Side-chain changes in a nanobody against Thiofilum ZapA

A site made largely of β-strands poses a double chemical problem: its exposed backbone needs hydrogen-bond partners, while its side chains need a complementary surface. The target here, the cell division protein ZapA from Thiofilum, presents such strands alongside polar loops and part of a helix. All structures below, and all gains, losses and ties, are computed rather than measured.

Target sequence: MDNSINPVKVRILDKEFIIACPDGQQVALIDAAKRVDGEMRRLRDGGKIMGIDRIAIVVALNLAHELRNLQQSTVLSTDEHALHEQLQHLQDKLDWLLSQYNKNLPNTSS

Starting nanobody (VHH): EVQLVESGGGLVQAGDSLRLSCTASGRSLSNEIVAWFRQAPGKEREFVSVINVRGGFPDYADSVRGRFSISADSAKNTVYLQMNSLKPEDTAVYYCAVLNTAFPFAVVSPSGNYHWGQGTQVTVSS

Backbone model:
């Protein structure tokens, strides 16, 4: 039996979103929303006019890249096999997401 | 597998009240997020209200805040939408939906992953 999942309001690019959030995860959600908001603002303000969907995809790729690099840097004192498996899993998810995005190009934004 | 049945819709006059019910069978709604959405003719489905059945935390679209009230009775496996001060703009098919959660976070929006009810018509004449 899973415990409570609560609606929590966050703001990204000056728009409000209601997020289903497991109990005890509100701080993590708010911090993630602030990070995503900051990254999206940097790309929007970086001089190119891009649709929100493209900005979100680039932010996701950059965060996935950062995660991969952090895992490679900080794992030297623990089970490297377990962390390599996690990295491969993330890479597979990223490859899958990119393939789904390409299938849904280009005249649609959501 | 959960089945959702909405009831309580109908034809009313502007200023009237209605109470919609959404009753689930096949699975307990306890600890589930249940939302109401509505779709007017020729328009996209829009968010109305959301609640966690046991934990509460009701929230509302700005267009209905202060007029609509969402509540739950976990013993009856039922969520209610009390609609007061109805306006012709509230005319729509109202759907209840149970959010399916695949990751730690999901967005409560019309495009979210839900199990949907069949809908109930609300018509508000001027």
């Amino acid at each position: 039996m899973d415990n409570s999942i609560n609606p929590v309001k966050v703001r990204i690019l000056d728009k409000e979103f209601i997020i289903a959030c497991p109990d005890g995860q509100q701080v993590a959600l708010i911090d993630a929303a602030k990070r995503v908001d900051g990254e999206m603002r940097r790309l929007r303000d970086g001089g190119k006019i891009m649709g929100i969907d493209r900005i979100a995809i680039v932010v996701a790729l950059n965060l996935a890249h950062e995660l991969r690099n952090l895992q490679q840097s900080t794992v030297l004192s623990t089970d490297e096999h377990a962390l390599h498996e996690q990295l491969q899993h993330l890479q597979d998810k990223l490859d899958w997401l990119l393939s789904q995005y390409n299938k849904n190009l280009p005249n649609t934004s959501s | 597998e959960v089945q959702l049945v909405e009831s309580g819709g109908g034809l009313v006059q502007a200023g009237d009240s209605l109470r919609l019910s959404c009753t689930a069978s096949g699975r307990s709604l306890s600890n589930e997020i249940v939302a109401w959405f509505r779709q007017a003719p020729g328009k996209e489905r829009e968010f109305v209200s959301v609640i966690n059945v046991r934990g509460g935390f009701p929230d509302y679209a700005d267009s209905v805040r202060g007029r609509f009230s969402i509540s739950a009775d976990s013993a009856k496996n039922t969520v209610y939408l009390q609609m007061n001060s109805l306006k012709p703009e509230d005319t729509a098919v109202y759907y209840c939906a149970v959010l399916n959660t695949a990751f730690p976070f999901a967005v409560v929006s019309p495009s979210g992953n839900y199990h949907w009810g069949q809908g109930t018509q609300v018509t508000v004449s001027s």

Numbering is sequential along each chain and follows no antibody scheme. Every mutation is in the binder, and each trial starts from the best design so far.

In trial 1, asparagine 52 to serine with phenylalanine 105 to glutamate is worth a look, because it greatly impairs predicted binding. Asn52 in CDR2 hydrogen-bonds to the backbone of target Ile5, and Phe105 in CDR3 lies against target Ile19, Cys21, Pro22, Gln25, Ala28 and Leu29. The variant cannot be placed reliably and is dropped. A carboxylate probably suits that mostly nonpolar patch poorly, though either mutation could contribute.

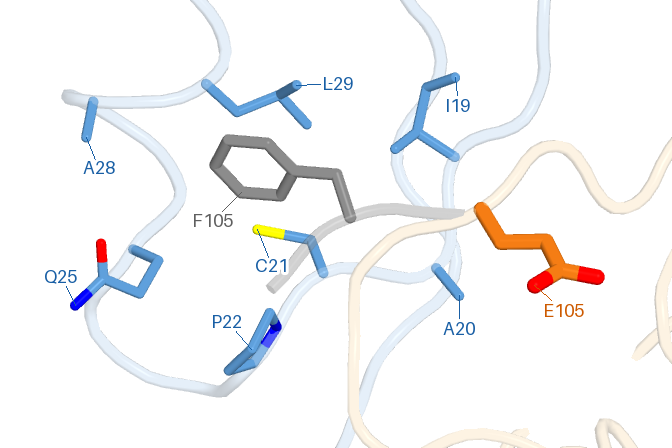
Phenylalanine 105 to glutamate, overlaid on the earlier pose near target Ile19, Pro22 and Leu29, with the old side chain gray, the new one orange and target residues blue. Throughout, dashed lines are the polar contacts of just the one model drawn; some don't hold up in repeat predictions, and the text doesn't count them.

Leucine 99 to alanine with threonine 101 to isoleucine, trial 2, appears detrimental to modelled binding. In the starting CDR3, Leu99 grazes target Ala20 and Thr101 rests on target Ile5. The variant has no dependable pose to explain the loss, and the starting design stands.

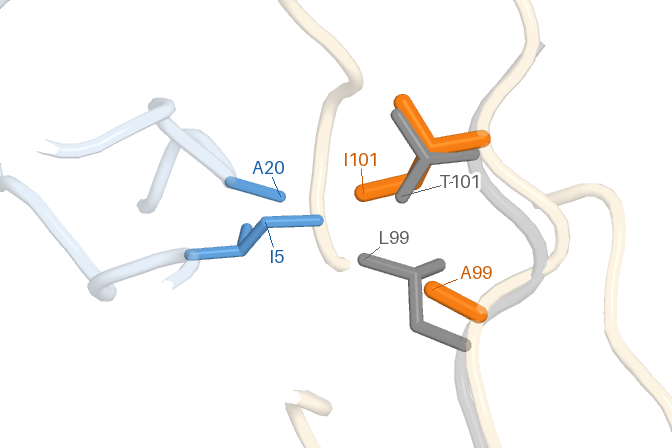
Leucine 99 to alanine and threonine 101 to isoleucine, with target Ile5 and Ala20.

For predicted binding, proline 104 to leucine with valine 108 to isoleucine, trial 3, is beneficial. Pro104 in CDR3 only skims target Ala20, Cys21 and Pro22, whereas Leu104 packs against Pro22. Binder Ile108 retains valine's backbone hydrogen bond and packing with target Ile18. Added nonpolar surface at either position may explain the gain, and both mutations are carried forward.

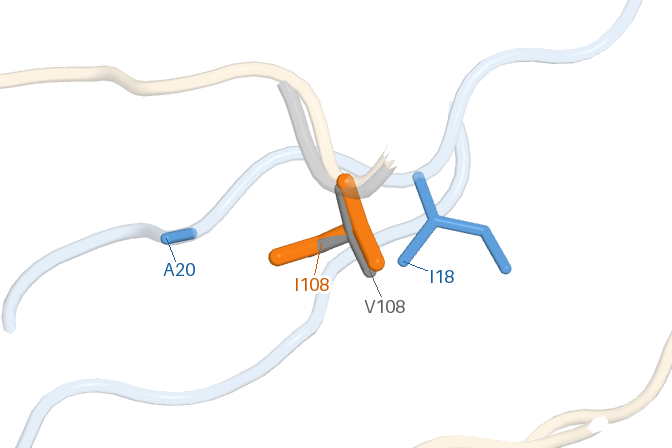
Valine 108 to isoleucine, with target Ile18 and Ala20.

The trial 4 variant, isoleucine 33 to leucine with leucine 99 to phenylalanine, is predicted to engage ZapA about as strongly as the best design so far. Leu33 in CDR1 meets target Ile5, Asn6, Pro7 and Ala20, just as isoleucine does. Phe99 makes fuller contact with target Ala20, and binder Asn52 gains a hydrogen bond to target Ser4, yet no net benefit follows. Neither mutation is kept.

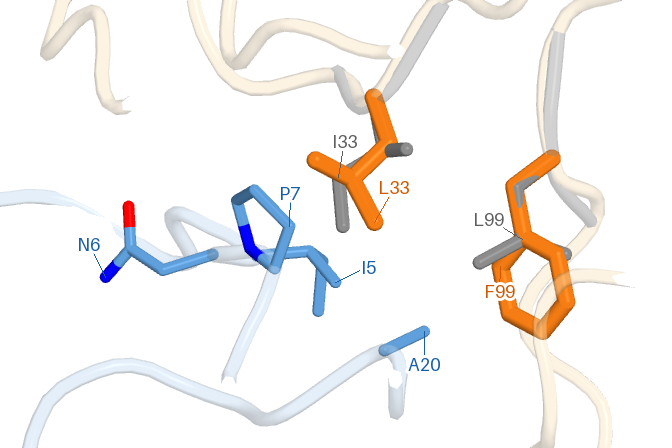
Isoleucine 33 to leucine and leucine 99 to phenylalanine near target Ile5, Pro7 and Ala20, with the old binder overlaid on the new pose.

In trial 5, asparagine 52 to glutamate with phenylalanine 57 to leucine sharply lowers computed binding. These CDR2 mutations replace the amide that bonds to the backbone of target Ile5 and the ring that covers target Asn6 and Pro7. Glutamate's charge or leucine's smaller surface could be responsible. No credible complex emerges, and the pair is discarded.

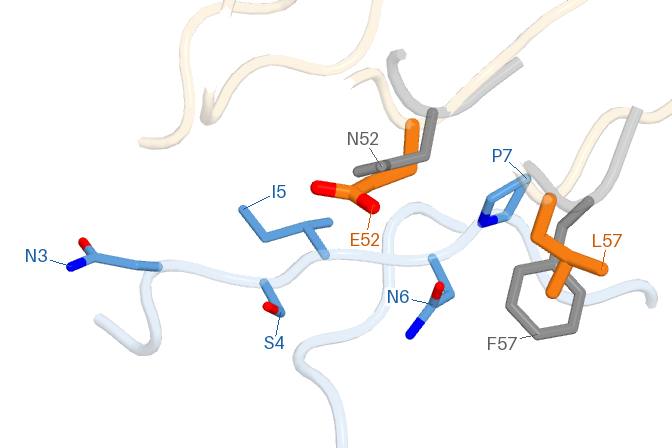
Asparagine 52 to glutamate and phenylalanine 57 to leucine, with target Asn3 through Pro7.

Consider trial 6, phenylalanine 105 to valine with isoleucine 108 to leucine, which is expected to worsen binding greatly. Valine is probably too short to span target Ile19, Cys21, Pro22 and Leu29 as the ring does, and leucine's different branching may fit target Ile18 less well. The variant's placement is uncertain, and it is not kept.

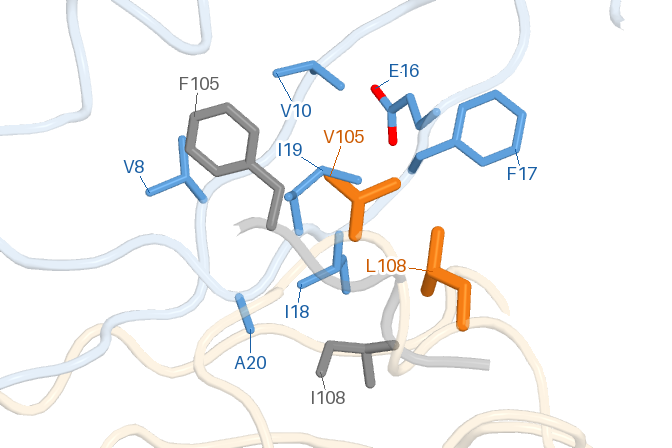
Phenylalanine 105 to valine and isoleucine 108 to leucine, overlaid on the earlier pose near target Phe17 through Ala20.

In trial 7, asparagine 52 to glycine with alanine 106 to valine merits a look, because it improves predicted binding. Gly52 gives up the hydrogen bond to target Ile5, while Val106 in CDR3 preserves the backbone bond to target Ala20. Elsewhere, binder Asn31 now pairs with the backbone of target Ile5 and packs against target Asn3, and binder Arg54 forms a salt bridge with target Asp2. Removing a side chain may let this end of ZapA settle differently, although valine could also contribute. Both mutations are carried forward.

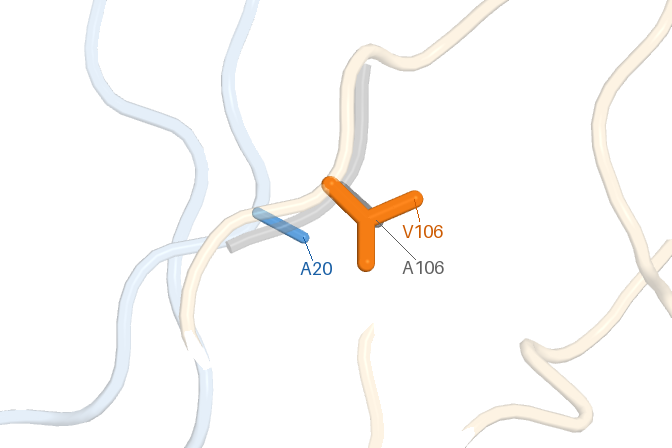
Alanine 106 to valine, with target Ala20.

Valine 50 to histidine with phenylalanine 105 to leucine, trial 8, appears highly detrimental to modelled binding. Val50 in CDR2 sits against target Pro7 and Ile18, where a larger, polar imidazole may fit badly. Leucine may also cover less of the patch around target Ile19 and Leu29 than phenylalanine does. No reliable pose is available to check either idea, and both mutations are dropped.

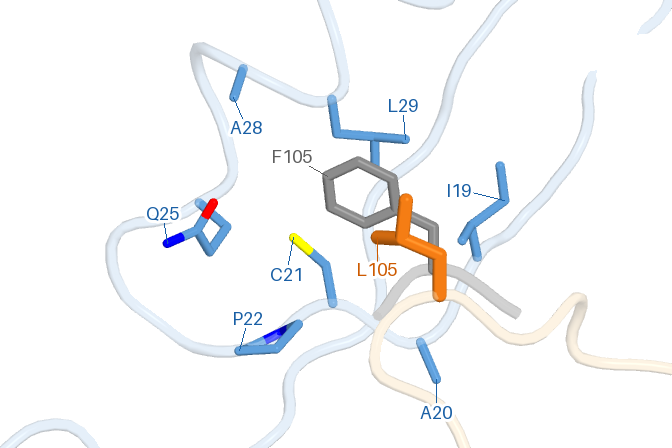
Phenylalanine 105 to leucine, with target Ile19, Cys21, Pro22 and Leu29.

For computed binding, arginine 54 to lysine with threonine 101 to proline, trial 9, is beneficial. Lys54 in CDR2 keeps the salt bridge to target Asp2 and the contact with target Ser4, and adds packing against Asp2. Thr101 by now has no stable partner, while Pro101 brushes target Ile5 and may stiffen CDR3. Binder Phe105 loses contact with target Ala28. These small shifts do not establish the cause, and both mutations are carried forward.

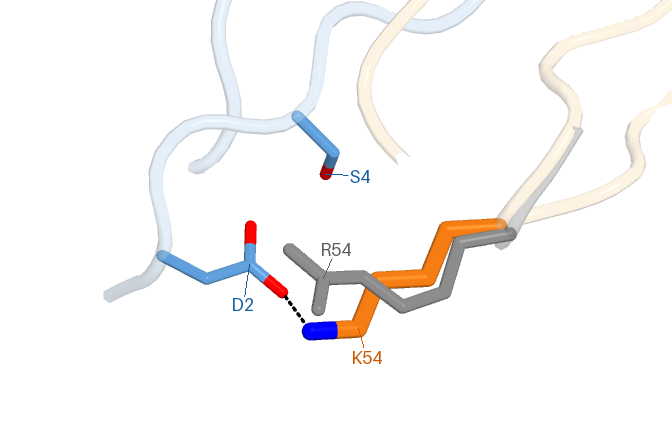
Arginine 54 to lysine near target Asp2 and Ser4, with the old binder overlaid on the new pose.

The trial 10 variant, asparagine 31 to threonine with glycine 55 to leucine, is predicted to engage ZapA about as strongly as the best design so far. Thr31 in CDR1 preserves the packing on target Asn3 and Ser4 and the backbone bond to target Ile5. In CDR2, Leu55 exchanges glycine's backbone hydrogen bond to target Asn6 for packing, perhaps an even trade. Neither is kept.

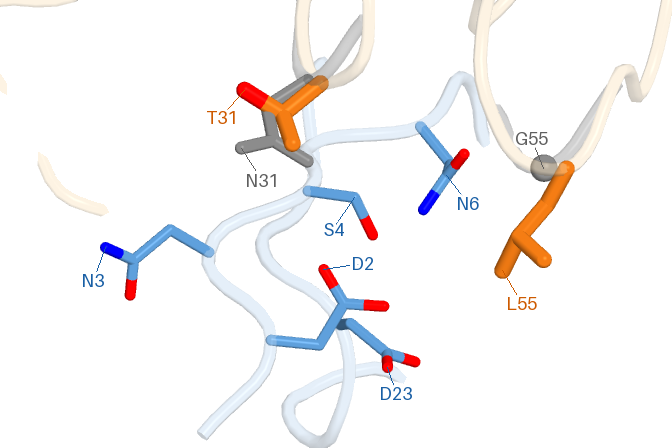
Asparagine 31 to threonine and glycine 55 to leucine, with target Asn3, Ser4 and Asn6.

In trial 11, asparagine 31 to threonine with valine 106 to threonine keeps modelled binding roughly steady. The two positions retain their hydrogen bonds to target Ile5 and Ala20, respectively. Both bonds join main chain to main chain, which probably explains the tolerance. The best design so far is unchanged.

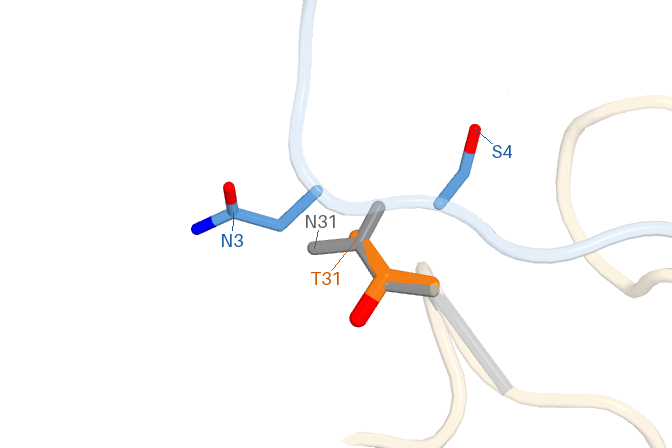
Asparagine 31 to threonine, with target Asn3 and Ser4.

Consider trial 12, asparagine 31 to phenylalanine with glutamate 32 to aspartate, which tends to leave predicted binding alone. Even a bulky ring at position 31 preserves the contacts with target Asn3, Ser4 and Ile5, and either acid at neighbouring position 32 only grazes Ile5. Neither mutation is retained.

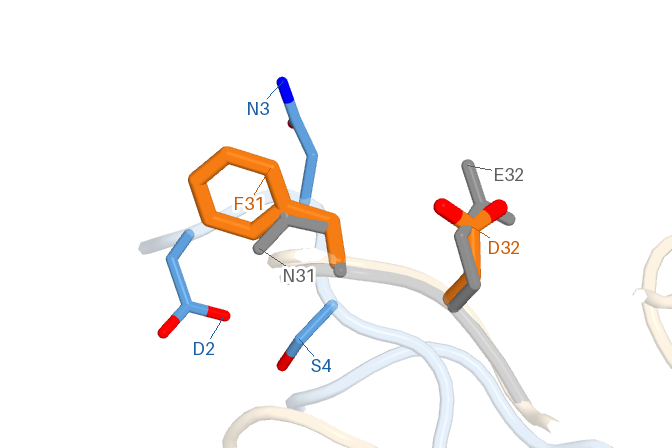
Asparagine 31 to phenylalanine and glutamate 32 to aspartate, with target Asp2, Asn3 and Ser4.

In trial 13, glycine 55 to serine with aspartate 59 to serine is worth a look, because it hardly moves computed binding. Ser55 still hydrogen-bonds to target Asn6. Ser59 in CDR2 stays against target Ile18 but forfeits the salt bridge to target Lys9, suggesting that this ion pair is dispensable or its loss offset. Binder Phe105 regains target Ala28, while binder Val50 loses target Ile18. The pair is not kept.

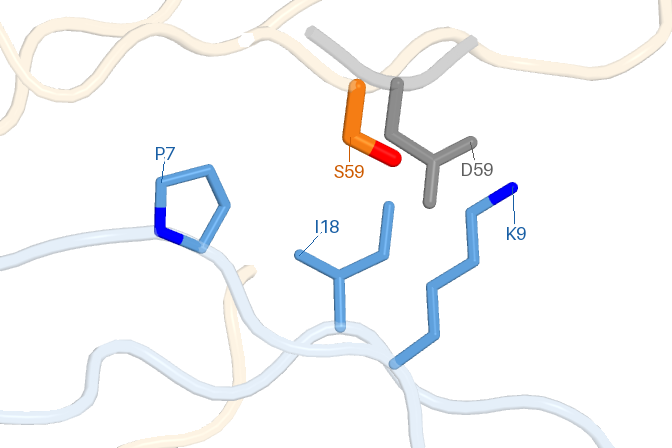
Aspartate 59 to serine, with target Pro7, Lys9 and Ile18.

Isoleucine 33 to glutamate with valine 50 to glycine, trial 14, appears severely detrimental to predicted binding. Ile33 lies against target Ile5, Asn6, Pro7 and Ala20, and Val50 against target Pro7 and Ile18. The mutations plausibly put a charge and a cavity into this largely hydrophobic region. The variant finds no trustworthy pose and is discarded.

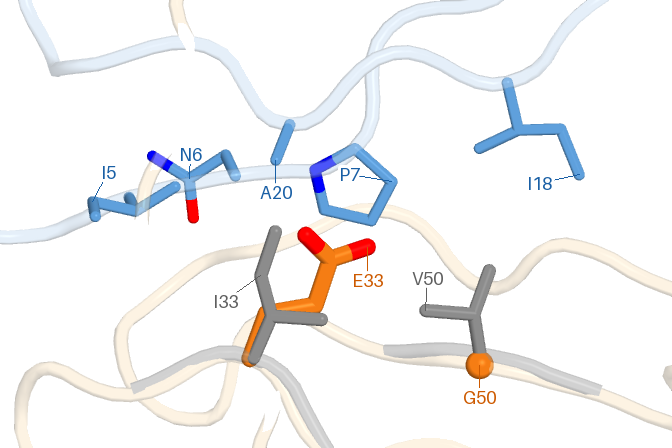
Isoleucine 33 to glutamate and valine 50 to glycine, overlaid on the earlier pose near target Ile5, Pro7, Ile18 and Ala20.

For modelled binding, alanine 102 to glutamine with phenylalanine 105 to methionine, trial 15, is harmful. Position 102 in CDR3 makes no consistent contact in either form. Met105 still reaches target Pro22 and Leu29 but loses Ile19, Cys21 and Gln25, suggesting that a flexible chain cannot replace the broad ring. Both mutations are dropped.

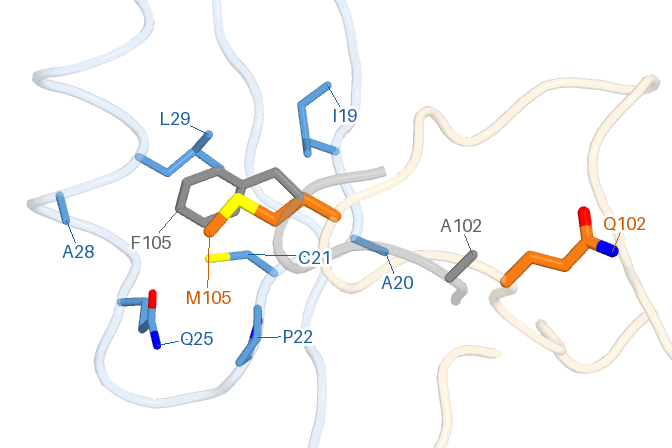
Alanine 102 to glutamine and phenylalanine 105 to methionine, with target Ile19, Cys21, Pro22 and Leu29.

The trial 16 variant, asparagine 31 to threonine with glycine 52 to glutamine, is predicted to engage ZapA less strongly than the best design so far. Gln52 presses against target Pro7, and binder Val50 loses that contact. Thr31 lacks the backbone bond to target Ile5, and binder Lys54 no longer packs against target Asp2 or Ser4. Because Thr31 is tolerated in trials 10 and 11, crowding by glutamine is the likelier cause. Neither is kept.

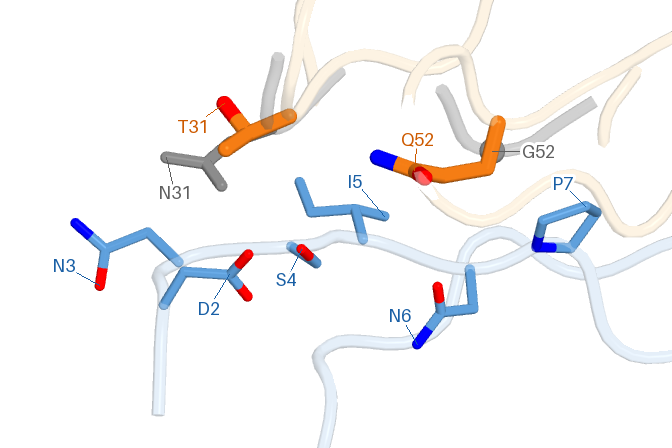
Asparagine 31 to threonine and glycine 52 to glutamine, with target Asp2 through Pro7.

The best design overall comes from trial 9 and carries Gly52, Lys54, Pro101, Leu104, Val106 and Ile108. Its interface is modelled with confidence, and its predicted binding is far better than that of the starting nanobody.

Final sequence: EVQLVESGGGLVQAGDSLRLSCTASGRSLSNEIVAWFRQAPGKEREFVSVIGVKGGFPDYADSVRGRFSISADSAKNTVYLQMNSLKPEDTAVYYCAVLNPAFLFVVISPSGNYHWGQGTQVTVSS

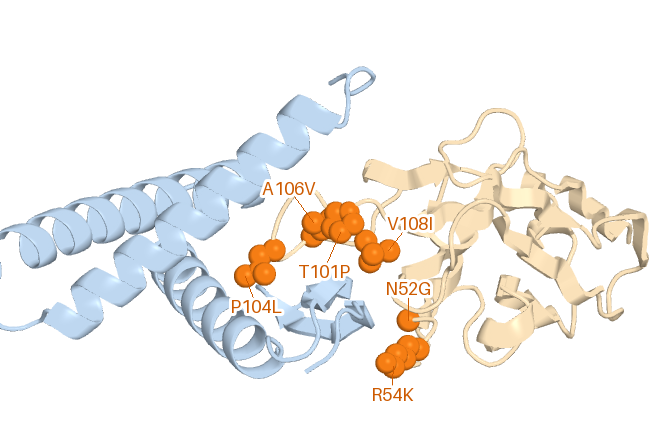
The final complex, with the target pale blue, the binder pale orange and side chains that differ from the start as orange spheres.

The predictions favor a binder that pairs with ZapA's backbone and covers the nonpolar surface beside it. Binder positions 31, 106 and 108 make main-chain hydrogen bonds to target Ile5, Ala20 and Ile18, respectively. In CDR3, the favored combination has aromatic Phe105 on the patch around target Ile19 and Leu29, with aliphatic Leu104, Val107 and Ile108 on target Pro22, Ile19 and Ile18. Hydrophobic binder residues Ile33, Phe47, Val50 and Phe57 together cover target Ile5, Pro7 and Ile18. Glycine at 52 and a positive side chain at 54, facing target Asp2, complete the arrangement, while binder positions 31, 32, 55 and 59 tolerate the substitutions tried.

The predictions disfavor replacing binder Phe105, placing a charge at 33, putting glycine or histidine at 50, or introducing a long side chain at 52. Because the mutations come in pairs, each of these single-position preferences remains an inference.